Nanobody variants against a Chloroflexota cytotoxin

An arginine on the first strand of the target, a cytotoxin from Chloroflexota, offers a binder both a backbone to pair with and a long, positively charged side chain. All structures and binding outcomes described here are computer predictions, and none comes from an experiment.

Target sequence: MRVARTARFKKAWKHLNEEEKAIARKAIKNLAMDIRYPALRTKKVKGTEYIWEARVSHSLRMTFQIERDTILLRNIGRHDEALERP

Starting nanobody: EVQLLESGGGEVQPGGSLRLSCAASGFTFSSYFVSWYRQAPGKQREWVSTIFLLGGTDYAESVKGRFTISRDNAKNTLYLQMSSLRAEDTAVYYCAKLKPAPELLIDDERDYDYWGQGTLVTVKP

Residues are numbered sequentially along each chain, not by an antibody scheme. The arginine is target R5, and the binder's CDR3 loop forms backbone hydrogen bonds with it and with target V3. CDR1 and CDR2 meet a neighboring surface around target E67, R68, T70 and L72. Each candidate is made from, and compared with, the parent sequence, meaning the best design so far. Replacements are always in the binder.

1. What does F52R do in CDR2, where the phenylalanine rests against target T6 and L72? Predicted affinity decreases sharply. The candidate has no reliable placement on the target, so its contacts are unknown. Arginine probably brings a charge to a patch better suited to a nonpolar ring.

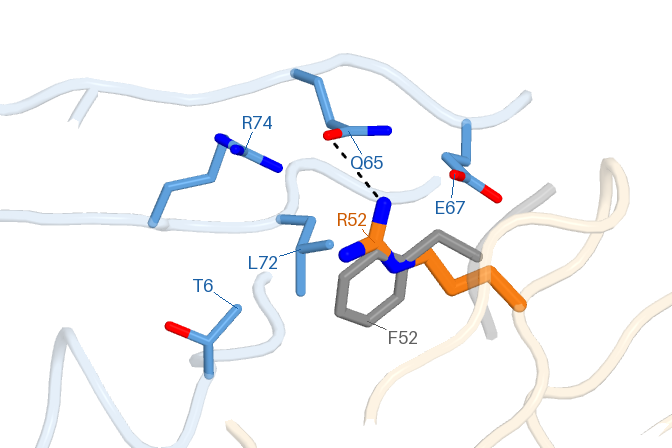
F52R is shown with the old side chain in gray, the new one in orange, and target T6, Q65, E67, L72 and R74 in blue. In every panel, a dashed line is a polar contact in that particular model; a bond that most other predictions lack is treated as absent in the text.

2. How does P102I fare in CDR3, where the proline shares a backbone hydrogen bond with target V3? Predicted affinity decreases, and the arrangement of the complex becomes uncertain. Proline restricts the backbone, so it may hold the loop ready for strand pairing in a way that isoleucine does not.

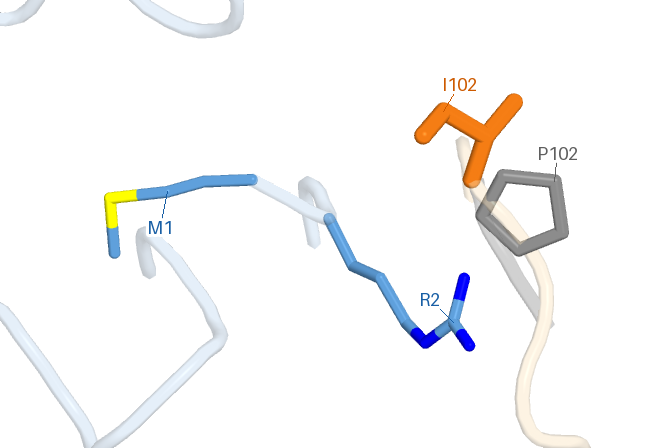
P102I is shown beside target M1 and R2.

3. What follows from L105D, which replaces a CDR3 leucine lying against target R5? Predicted affinity increases greatly, and this candidate becomes the parent sequence. Binder D105 touches target R5 and K10 and forms salt bridges with them, although binder G55 loses its backbone hydrogen bond to target Q65. The likely reason for the gain is that aspartate complements a positive patch whose charge leucine leaves unmatched.

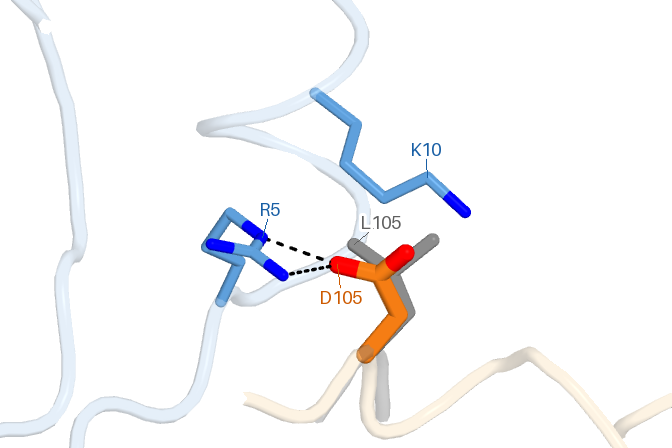
L105D is shown with target R5 and K10.

4. What happens with L53S/I106L? In CDR2, L53 contacts target E67 and R68 and bonds to E67 through its backbone; in CDR3, I106 pairs with the backbone of target R5 and touches R5 and T6. The result is a decrease in predicted affinity. The backbone bonds survive, but S53 trades its packing for another hydrogen bond to target E67, and L106 leans on target T6 and L72. Binder K64 also comes near the like-charged target R8. Lost packing or repulsion could contribute, and neither replacement can be singled out.

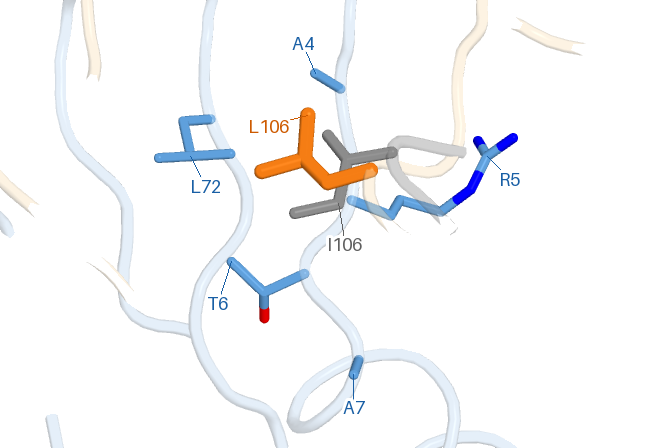
I106L is shown among target A4, R5, T6, A7 and L72.

5. What does P102E do at the proline that pairs with the backbone of target V3? There is a large decrease in predicted affinity. Binder E102 finds no lasting contact, and the nanobody shifts on the target. Binder L104 loses its backbone bond to target V3, and binder E103 its salt bridge to target R5, suggesting that glutamate here disturbs the alignment of the loop.

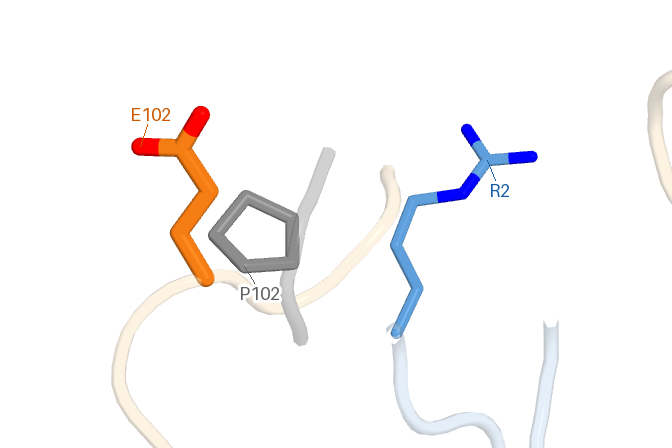
P102E is shown next to target R2.

6. How does I106H compare, given that the isoleucine bonds to the backbone of target R5 and sits against R5 and T6? Predicted affinity decreases steeply, and no dependable bound structure emerges. A flat, polar histidine ring is plausibly a poor fit for a space that holds an aliphatic side chain.

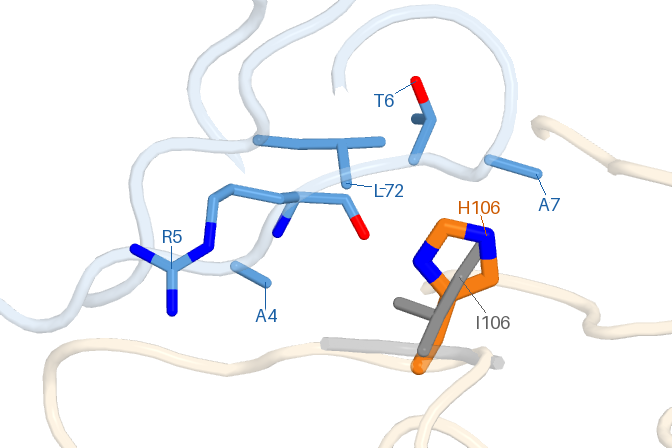
I106H, laid onto the parent sequence's pose, is shown with target A4, R5, T6, A7 and L72.

7. What about I106K, at the same isoleucine beside target R5 and T6? Here too predicted affinity decreases greatly, with the binding geometry left unresolved. Lysine would probably have to shed water from its charged end, close to a target surface that is already positive.

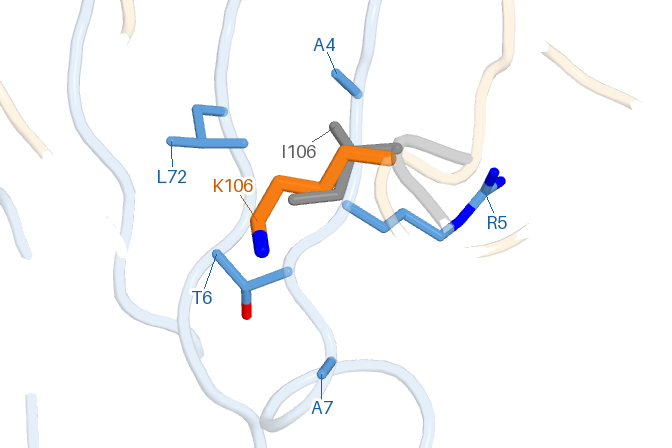
I106K is shown with target A4, R5, T6, A7 and L72.

8. What comes of F33V, in place of the CDR1 ring that covers target E67 and T70? The candidate shows a sharp decrease in predicted affinity. Binder V33 makes no consistent contact with the target, probably because valine is too short to reach the surface that phenylalanine covers.

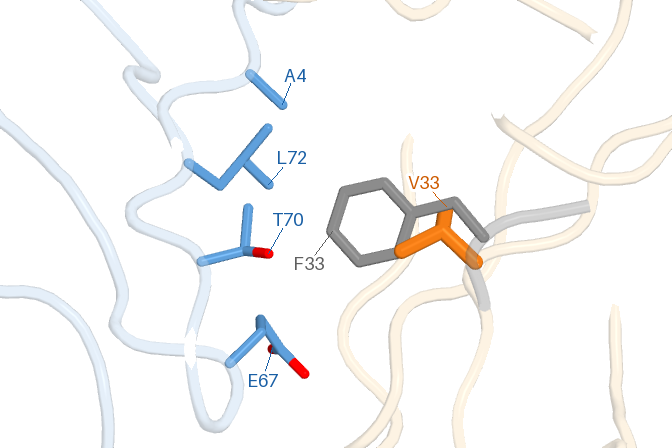
F33V is shown near target A4, E67, T70 and L72.

9. What is the effect of D107M, where the CDR3 aspartate touches target A7 and K10 and forms a salt bridge with K10? Predicted affinity decreases by a wide margin. Binder M107 keeps only the contact with target A7, and the salt bridge from binder D105 to target R5 also disappears. The acidic residues seem to work as a network, which neutral methionine cannot support.

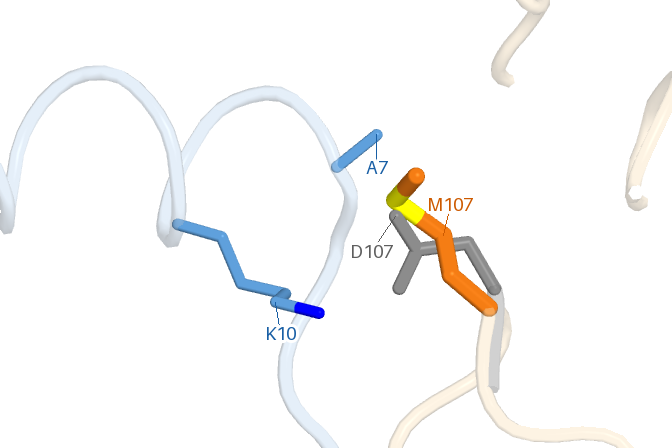
D107M is shown with target A7 and K10.

10. How does L104V perform, at a CDR3 leucine whose backbone pairs with target V3 and R5? Predicted affinity increases, and the replacement joins L105D in the parent sequence. Binder V104 keeps the pairing and fits against target A4, while binder S31 loses its hydrogen bond to target R68. Valine favors an extended backbone, which may help this segment lie along the target strand.

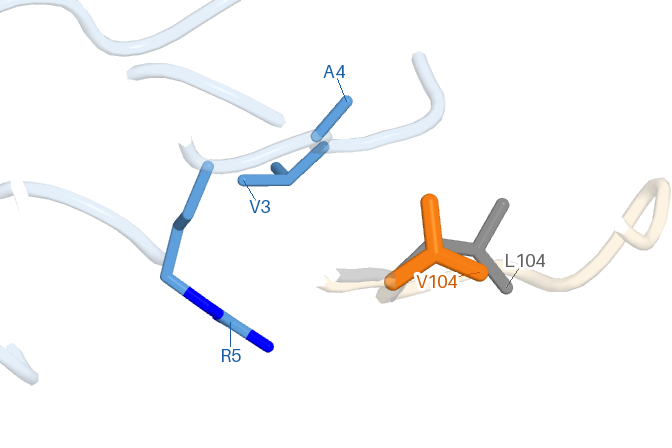
L104V is shown alongside target V3, A4 and R5.

11. What does V34M/G56T bring, when neither V34 in CDR1 nor G56 in CDR2 is in regular contact with the target? It brings an increase in predicted affinity, and both replacements pass into the parent sequence. Binder M34 still has no stable target contact, whereas T56 meets target Y50 and hydrogen bonds to target Q65 and E67. Binder L53 stops packing against E67. Threonine's small, polar side chain plausibly suits these neighbors, but its contribution cannot be separated from that of M34.

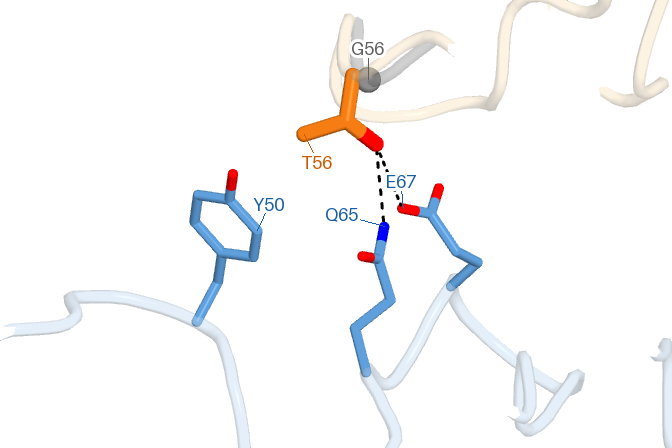
G56T is shown with target Y50, Q65 and E67.

12. What results from D105S/D107P, where binder D105 forms salt bridges with target R5 and K10, and D107 with target K10? Predicted affinity decreases sharply, and the nanobody cannot be placed with confidence. The missing negative charges are a likely cause, though proline could also distort the loop just beside its paired segment.

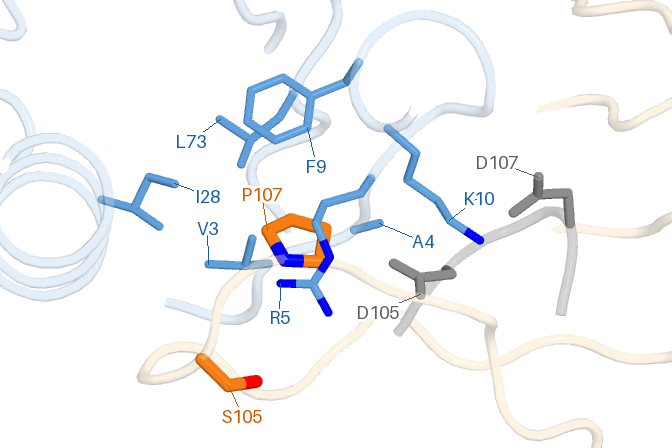
D105S/D107P, laid onto the parent sequence's pose, is shown with target residues including V3, A4, R5, F9 and K10.

13. How does S31D fare in CDR1, where the serine only grazes target R68? Predicted affinity is essentially unchanged, so the parent sequence keeps serine. Binder D31 does form a salt bridge with target R68, but the cost of drawing the charged groups away from water may cancel the benefit.

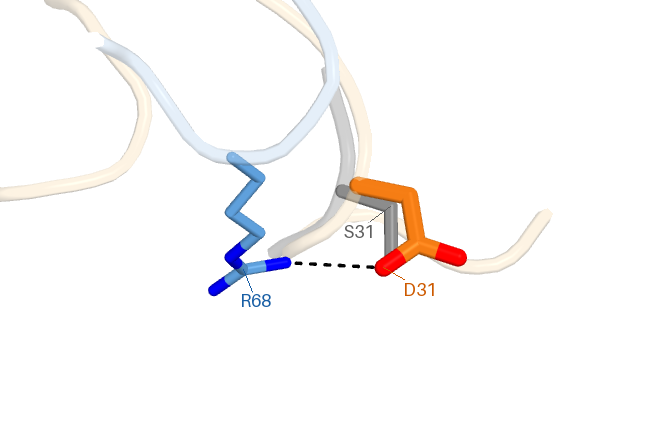
S31D is shown beside target R68.

14. What happens with P102Q/I106V, where the proline pairs with target V3, and the isoleucine pairs with target R5 and touches T6? Predicted affinity stays about level, and neither replacement is carried forward. Those contacts persist, and binder Q102 adds a hydrogen bond to the backbone of target M1. Elsewhere binder F33 gains contact with target A4, while binder T56 loses its contact with target Y50 and its bond to E67. Valine appears able to do isoleucine's job, although opposing effects could be hidden within the pair.

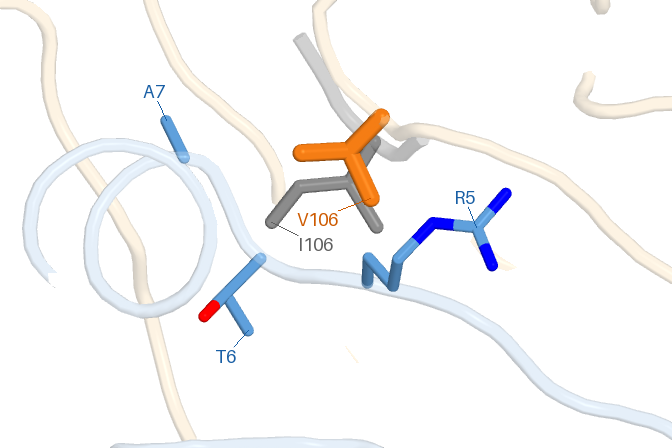
I106V is shown with target R5, T6 and A7.

15. What does F52L do, now that the phenylalanine lies against target E67 and L72? Predicted affinity decreases. Binder L52 touches the same residues, but binder T56 loses contact with target Y50. The broader aromatic ring may fill this space more fully and help position the rest of CDR2.

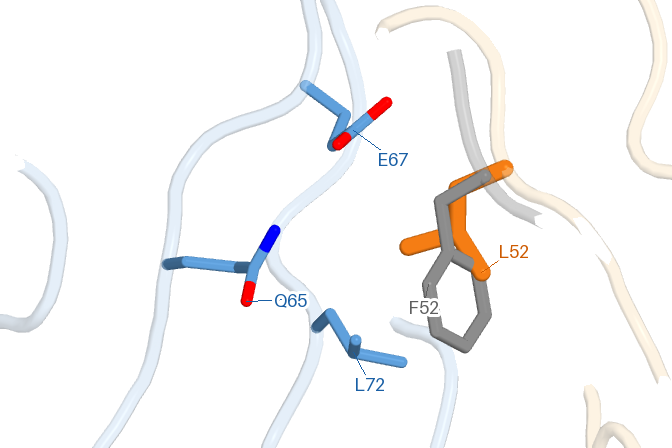
F52L is shown with target Q65, E67 and L72.

16. How does P102W/V104F compare, where the proline bonds to the backbone of target V3, and the valine pairs with target V3 and R5 while touching A4? This candidate gives a decrease in predicted affinity. All those contacts remain, and binder W102 adds packing against target M1 and R2, so the contacts do not explain the result.

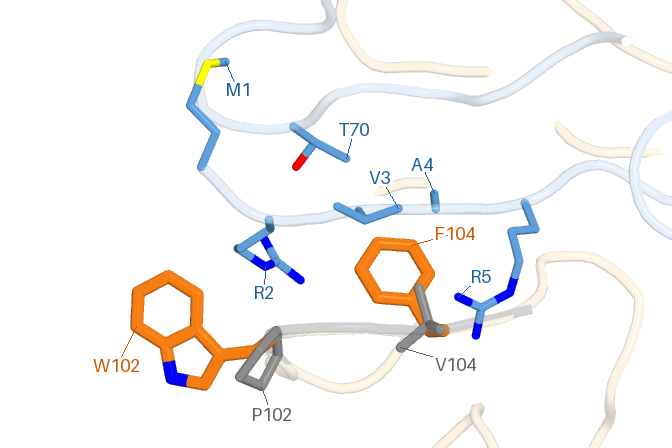
P102W/V104F is shown with target M1, R2, V3, A4, R5 and T70.

The best design overall is candidate 11, which carries V34M/G56T/L104V/L105D. Its predicted affinity is far higher than that of the starting nanobody, and its interface is modelled with confidence.

Final sequence: EVQLLESGGGEVQPGGSLRLSCAASGFTFSSYFMSWYRQAPGKQREWVSTIFLLGTTDYAESVKGRFTISRDNAKNTLYLQMSSLRAEDTAVYYCAKLKPAPEVDIDDERDYDYWGQGTLVTVKP

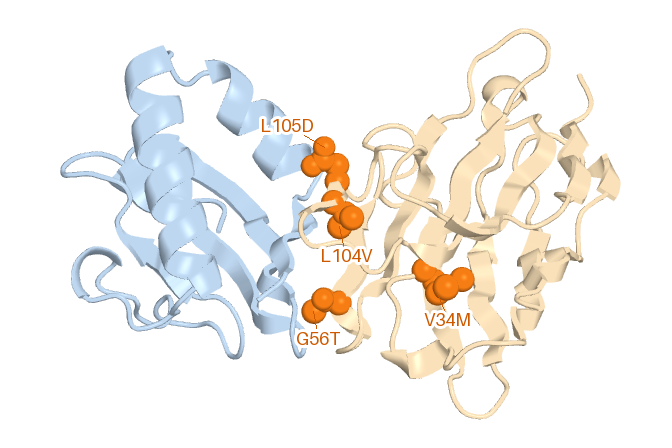
The whole final complex is shown with the target in pale blue, the binder in pale orange and the side chains that differ from the start as orange spheres.

What does this target want from a binder? The predictions favor a CDR3 that pairs with the backbone of target V3 and R5 through binder positions 102, 104 and 106. Valine is preferred to leucine at 104. Proline at 102 and isoleucine at 106 serve well, and glutamine and valine, respectively, do about as well when introduced together. Around that pairing, the predictions favor acidic side chains: aspartate at binder 105 facing target R5 and K10, and at 107 facing K10, with binder E103 also bridging to R5.

On the neighboring surface, the predictions favor phenylalanine at binder 33 and 52, covering target E67, T70 and L72. The backbones of binder L53 and L54 bond to target E67, and threonine at binder 56, assessed only together with M34, reaches target Y50, Q65 and E67.

The predictions argue against shrinking either binder phenylalanine, placing arginine at 52, putting lysine or histidine at 106, or removing the CDR3 aspartates. They also disfavor isoleucine or glutamate at 102, the L53S/I106L pair, and bulky aromatics at 102 and 104 together.